# Minibinder variants against TMV resistance protein N

The target is TMV resistance protein N.

Target sequence: MAYLKSASCSSSSVSWKYDAFLSFRGEDTRYNFVDHLYAALVQRGLCVFKDDEELKKGKEIAPELLKAIEESRFAVVVFSKNYANSSWCLAELAKIMQWHNGMVKPKVIPVFYHVDPSDLRAQKNDVAVFFQQHEEKFVDEMDKVKEWRDALTATANLCGLHISDCFKV

Starting binder: SNEYQRKIRNAIKEVAGSKKMRRLLRDAKKRIRKLQRKIKKAKGDKKKVKKLEEEIFRTKIKAAIALTVDVLMLMFKIKNQ

Co-folded model of the target and the binder:
């Protein structure tokens, strides 16, 4: 209870409820990467919001997720094979980027988990197929699909961590 | 803008270049090479090869988690300006 009631972990000048918001595709990454990342960050004393898989079943972003994005210092976006296949993940990403791109100091850190950032940036290969399917499913909401493409391109252009690249240093 | 992206880039470079991370990455590479030799010996045993490939994947992921954690901790310590 006290652990779950932790208020702000930030320094005093601006109060955030979370140090990091983790955006991820649970199907790809939850048990092999994100749960371990979450545990390690918490052990270091960070307050971390990890999106619950159950909340990704609806069409709309839950209000508590929007609030958590706004109350987080950083958004850590774990891109994986099927991230862009999830309209829910893309909708979440669009909200993250809308919130952070309007700020003088955007605090979004992408993690490219066994994916080529150029495929995300340009929506190529498998990502092209995912967006073809989104355009068919959301034919009446093409403005949203455009927002998803723009958010994906913008985030994939940010400096971030490349999982395969950590062995080239 | 570019200033904040430069801070993130510098944090990644500092952590990746640290003694701790260089040692961790060296040990991970050494383990991966050993696992790759075992895969060559297990040629034709699809079940064993798959298990060994999963161990390589987990080794890479452990290093990635350590790097990610250390970068975020460094960014957390950098005061907002």
């Amino acid at each position: 209870m006290a652990y779950l009631k932790s208020a702000s972990c930030s320094s005093s000048s601006v109060s955030w409820k979370y140090d990091a918001f983790l955006s991820f595709r649970g199907e790809d990454t939850r048990y092999n990467f994100v749960d371990h990342l979450y545990a390690a960050l918490v052990q270091r004393g960070l307050c971390v919001f990890k999106d619950d898989e159950e909340l990704k079943k609806g069409k709309e972003i839950a209000p508590e997720l929007l609030k958590a994005i706004e109350e987080s210092r950083f958004a850590v976006v774990v891109f994986s094979k099927n991230y862009a296949n999830s309209s829910w993940c893309l909708a979440e990403l669009a909200k993250i980027m809308q919130w952070h791109n309007g700020m003088v100091k955007p605090k979004v850190i992408p993690v490219f988990y066994h994916v080529d950032p150029s495929d995300l940036r340009a929506q190529k290969n498998d990502v092209a197929v995912f967006f073809q399917q989104h355009e068919e499913k959301f034919v009446d909401e093409m403005d949203k699909v455009k927002e998803w493409r723009d958010a994906l391109t913008a985030t994939a252009n940010l400096c971030g961590l490349h999982i395969s690249d950590c062995f080239k240093v | 803008s570019n200033e904040y992206q430069r801070k993130i880039r510098n944090a990644i470079k500092e952590v990746a270049g640290s003694k701790k991370m260089r040692r961790l990455l060296r040990d991970a590479k050494k383990r991966i090479r050993k696992l790759q030799r075992k895969i060559k010996k297990a040629k034709g045993d699809k079940k064993k090869v798959k298990k060994l490939e999963e161990e390589i994947f987990r080794t890479k992921i452990k290093a990635a988690i350590a790097l990610t954690v250390d970068v975020l901790m460094l960014m957390f310590k950098i005061k907002n300006q």

All structures and outcomes here are computed predictions rather than measurements, and real binding may differ.

## K79E

Q: With the starting binder as the baseline, what does the charge reversal K79E in helix 3 do?

A: The modelled interface improves greatly. K79 has no consistent partner, whereas E79 forms a salt bridge with target K107, lies against F74 and makes a backbone hydrogen bond with R73. An acid probably suits this basic patch better than another positive charge. This variant becomes the baseline.

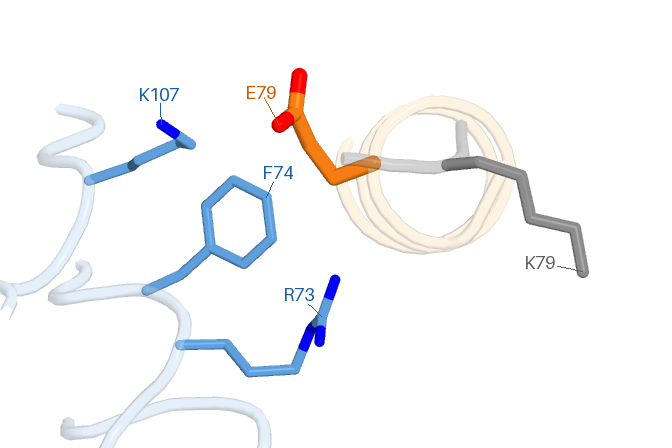
K79E, with the old side chain in gray, the new one in orange and target R73, F74 and K107 in blue. Dashes in these pictures mark polar contacts in a single prediction; the text goes by what most predictions agree on, which may be fewer bonds.

## Y4R

Q: How does Y4R, in helix 1, compare with the baseline?

A: It is a far poorer predicted binder. Y4 rests against target F74 and K107 and hydrogen-bonds to the backbone of V108. Arginine keeps only K107, a like charge, so repulsion and lost contacts are the likely causes. Y4 stays.

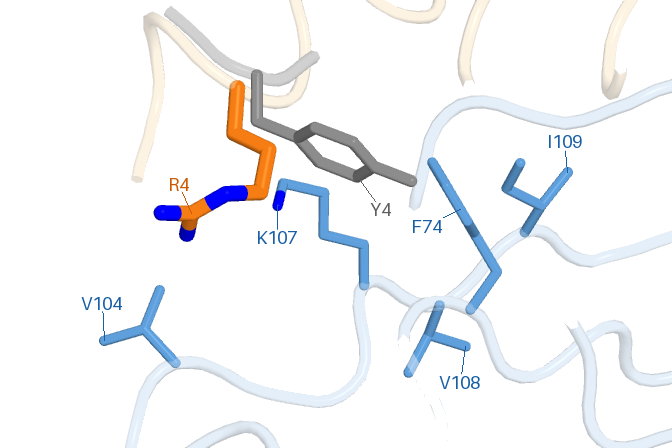
Y4R beside target F74, K107 and V108.

## Q5M/T68Y

Q: What follows from pairing mutations in helices 1 and 3 as Q5M/T68Y?

A: The pair is predicted to weaken binding sharply and is dropped. In the baseline, Q5 hydrogen-bonds to the backbone of target C159, and T68 sits against target L37 and L161. Methionine lacks glutamine's amide, and tyrosine may be too large for threonine's space. The variant cannot be placed reliably on the target, however, so neither explanation can be checked.

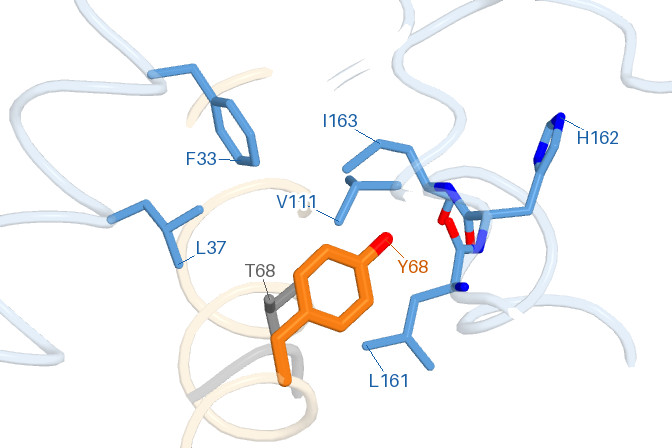
T68Y with target F33, L37, L161 and I163.

## I8E/I65W

Q: I8E/I65W puts an acid in helix 1 and a large ring in helix 3. How does it fare?

A: The calculation strongly disfavors it, and the baseline stands. I8 leans on target C159, while E8 only grazes I109, C159 and G160. W65 retains isoleucine's contacts with target F33 and H36, but binder Y4 loses its hold on the target. A charge on a largely nonpolar surface may be costly, though tryptophan's bulk could also contribute.

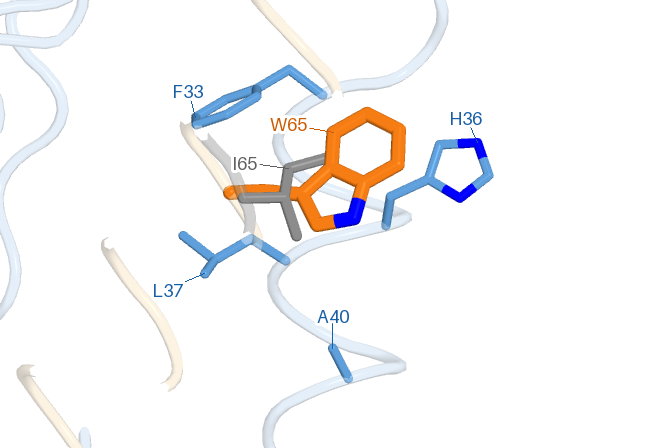
I65W near target F33, H36, L37 and A40.

## K29R/F76Y

Q: What is the effect of K29R/F76Y, in helices 2 and 3?

A: Predicted binding is about the same, so neither mutation is kept. Binder residue 29 moves from target F167 to V169. Y76 preserves phenylalanine's contacts with target D19, L46 and F74 and adds R73, while binder E79 loses its hydrogen bond to that arginine. The gains and losses may offset each other.

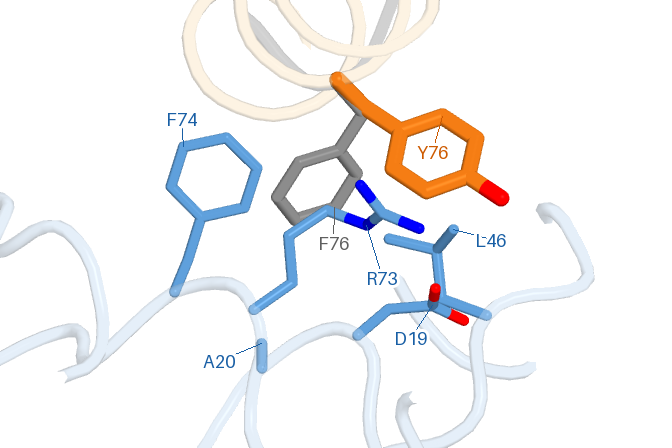
F76Y among target D19, L46, R73 and F74.

## L67M

Q: How does the interface respond to L67M in helix 3?

A: The calculation is essentially indifferent, and L67 remains. Leucine sits against target L161, which the more flexible methionine merely brushes. A snug fit at this particular spot seems to matter little.

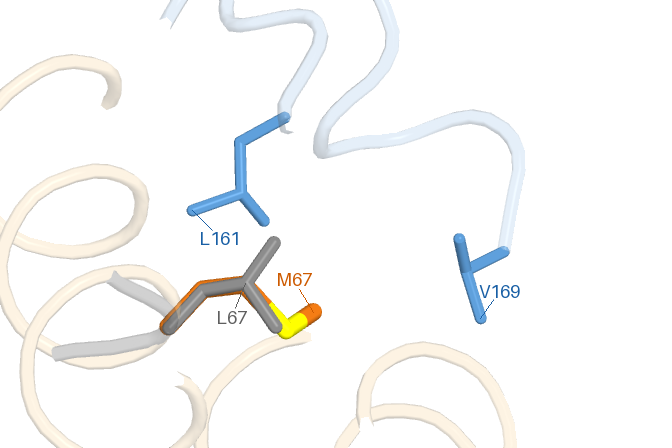
L67M next to target L161 and V169.

## Q5H/L72R

Q: What happens with Q5H/L72R, in helices 1 and 3?

A: These mutations are expected to hurt badly and are discarded. Baseline L72 nestles among target L41, V76 and I109, a hydrophobic group that would offer arginine's charge little compensation. Histidine might also disturb the hydrogen bond from binder Q5 to target C159. With no dependable model of this complex, both ideas remain inferences.

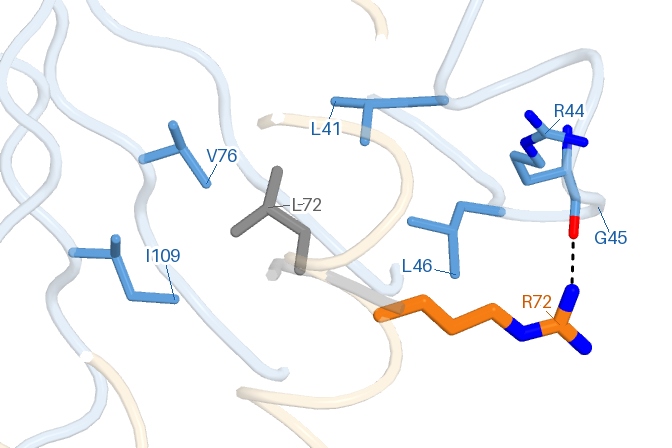
L72R with target L41, L46, V76 and I109.

## I8L/K60M

Q: Does I8L/K60M, in helices 1 and 3, alter the prediction?

A: The variant is a comparable predicted binder and is not adopted. L8 keeps target C159 and also reaches I109, while M60 lies against target F167 as lysine does. Lysine's hydrocarbon stem and methionine can probably serve that ring equally well. Elsewhere, binder E79 loses its hydrogen bond to target R73.

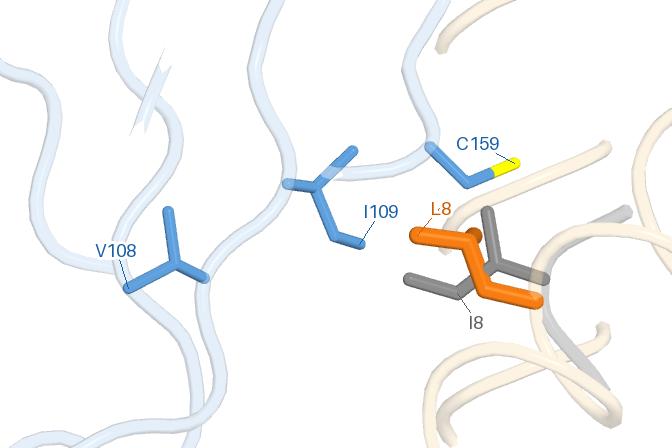
I8L beside target V108, I109 and C159.

## A64V/D70Q

Q: A64V/D70Q enlarges one helix 3 residue and neutralizes another. What results?

A: The modelled interface deteriorates, so the baseline is retained. A64 touches target I163, and valine adds F33 and C166. Q70, however, gives up the salt bridge between D70 and target R44. Losing that charge pair, crowding at position 64, or both could be responsible. Extra contacts do not guarantee a better fit.

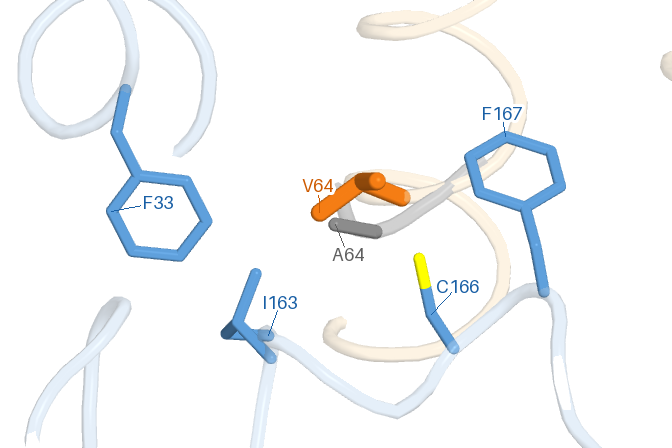
A64V with target F33, I163 and C166.

## I65T/F76I

Q: What comes of the two smaller helix 3 side chains in I65T/F76I?

A: Together they are predicted to strengthen binding. T65 only skims target F33 and H36, where isoleucine makes firm contact. I76 keeps target L46 and F74 but leaves D19. Binder I61 shifts from target Y113 to H36, and binder I8 from target C159 to I109.

Less bulk may let the helices settle differently, but the contacts do not clearly explain the gain, and neither mutation can be credited alone. Both join K79E in the baseline.

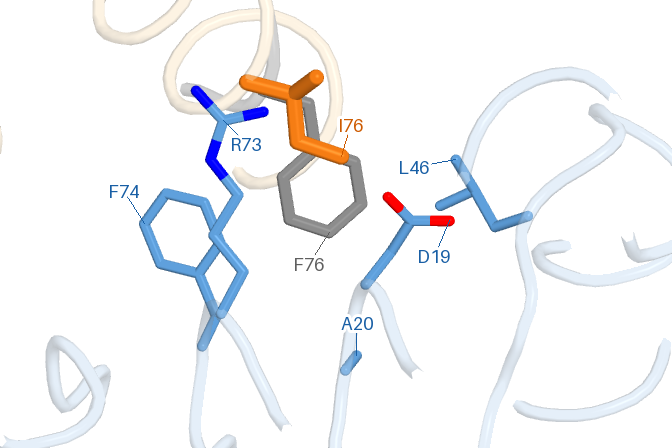
F76I among target D19, L46, R73 and F74.

## Q5E

Q: Against this baseline, how does Q5E in helix 1 perform?

A: It is expected neither to help nor to hurt, and Q5 stays. Glutamate fits less closely against target C159, but keeps the hydrogen bond to its backbone and the contact with L158. Its similar shape may be why the added charge is tolerated.

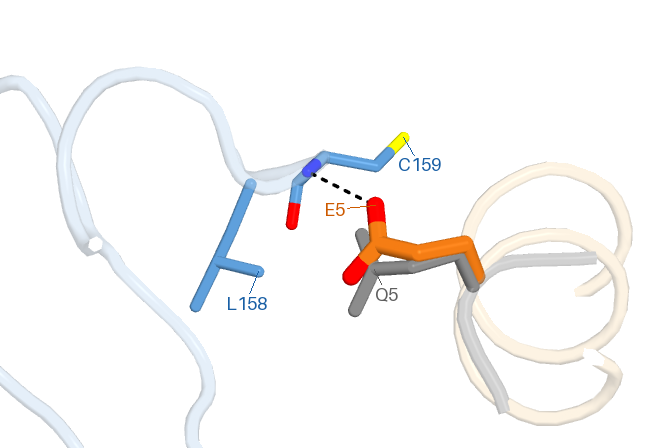
Q5E next to target L158 and C159.

## I8L/K60M with T65 and I76

Q: What does I8L/K60M do now that the baseline carries T65 and I76?

A: The modelled interface holds roughly level, and the pair is left out. L8 adds target C159 to isoleucine's contact with I109. In this baseline K60 forms a salt bridge with target D165, which methionine trades for packing against H114, D165 and F167. The bridge appears replaceable.

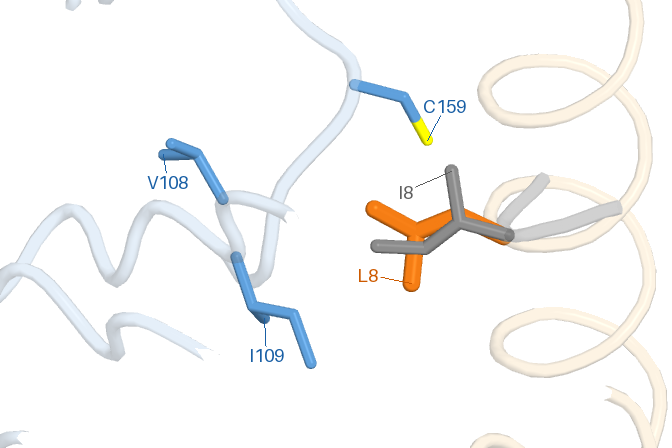
I8L with target V108, I109 and C159.

## K60M/T65V

Q: K60M/T65V makes two helix 3 positions more hydrophobic. How does it compare?

A: The calculation has no clear preference, so K60 and T65 remain. M60 keeps target F167 but loses the salt bridge to D165. Valine, close to threonine in shape, meets target F33, H36 and L37 more fully. Either the effects cancel or both are small.

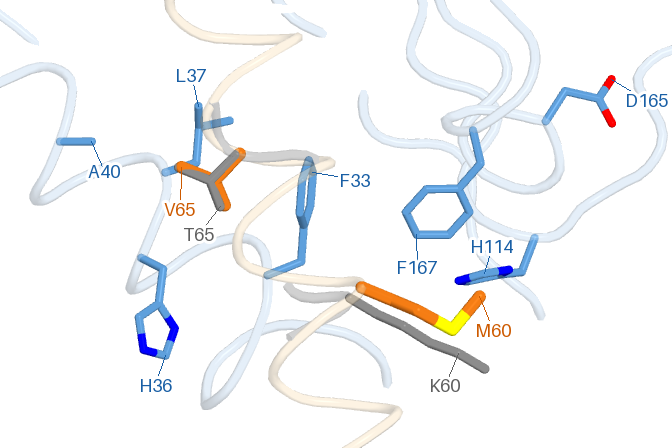
T65V and K60M with target F33, H36, L37, D165 and F167.

## Y4F

Q: What happens when Y4F removes a hydroxyl from helix 1?

A: Predicted binding hardly changes, and Y4 is retained. Phenylalanine loses the contact and hydrogen bond with target V108, keeps K107 and gains F74 and I109. Taken with Y4R, this suggests that an uncharged ring matters more here than the hydrogen bond.

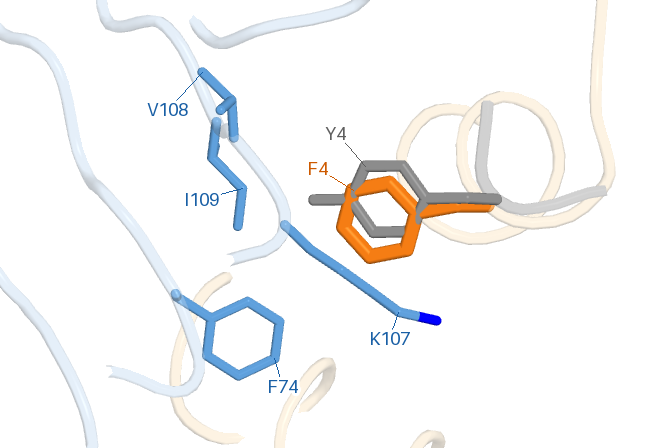
Y4F beside target F74, K107, V108 and I109.

## A64L/L72I

Q: How does A64L/L72I, within helix 3, fare?

A: It is a poorer predicted binder and is set aside. L64 adds target Y113 to alanine's F33 and I163. I72 keeps target L41 but exchanges F74 for V76, and binder E79 also slips off target F74. Both variants that enlarge A64 do worse, hinting at limited room, but each carries another mutation. Here, isoleucine's branching near the backbone could also be at fault.

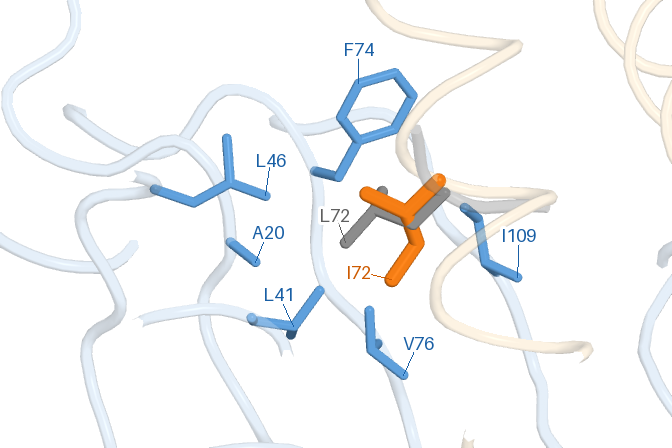
L72I among target L41, F74 and V76.

## K60Q

Q: What is the outcome of K60Q in helix 3?

A: The mutation is predicted to be about neutral, leaving the baseline unchanged. Glutamine stays against target F167 while the salt bridge to D165 disappears. As a lone mutation, it supports what the K60M pairs suggest: this position does not need a positive charge.

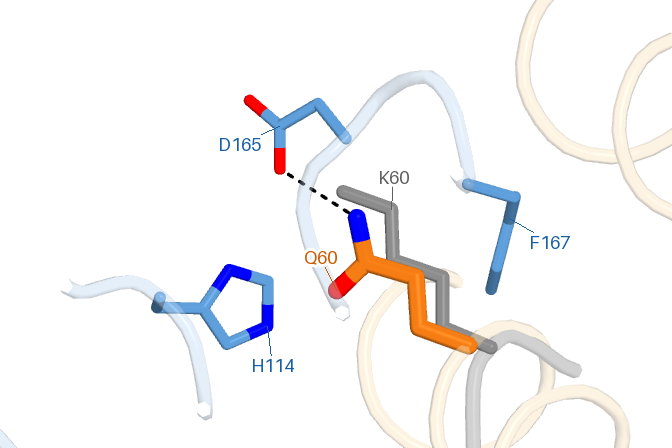
K60Q near target H114, D165 and F167.

## The overall best design

The best design carries I65T/F76I/K79E and is a far better predicted binder than the start, with a confidently modelled interface.

Final binder: SNEYQRKIRNAIKEVAGSKKMRRLLRDAKKRIRKLQRKIKKAKGDKKKVKKLEEEIFRTKIKAATALTVDVLMLMIKIENQ

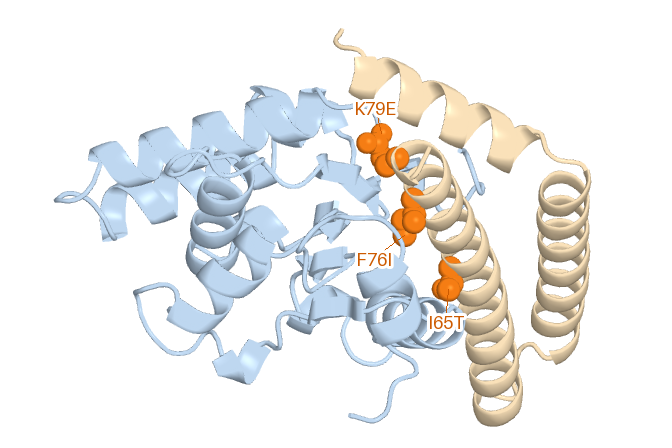
The final complex, with the target in pale blue, the binder in pale orange and the side chains of I65T/F76I/K79E as orange spheres.

## What this target wants from a binder

The predictions favor a largely hydrophobic face on helix 3. Binder I61, A64 and T68 cover the region of target F33, L37, L161 and I163, while binder V69, L72, M73 and I76 cover that of target L41, L46 and F74. Modest sizes do best: alanine at 64, threonine at 68, leucine at 72, and threonine or valine at 65 alongside isoleucine at 76. These preferences all come from paired mutations and are tentative individually.

Acids are favored opposite the target's basic residues. Binder E79 facing target K107 is the clearest gain, and binder D70 facing target R44 is probably worth keeping. In helix 1, the calculation prefers an aromatic ring at 4, and accepts glutamine or glutamate at 5 and isoleucine or leucine at 8. Binder position 60 tolerates lysine, methionine or glutamine, all long enough to lie against target F167.

The predictions argue most directly against positive charge near target K107. Less certainly, they disfavor charges at binder positions 8 and 72 and added bulk at 64, 65 and 68.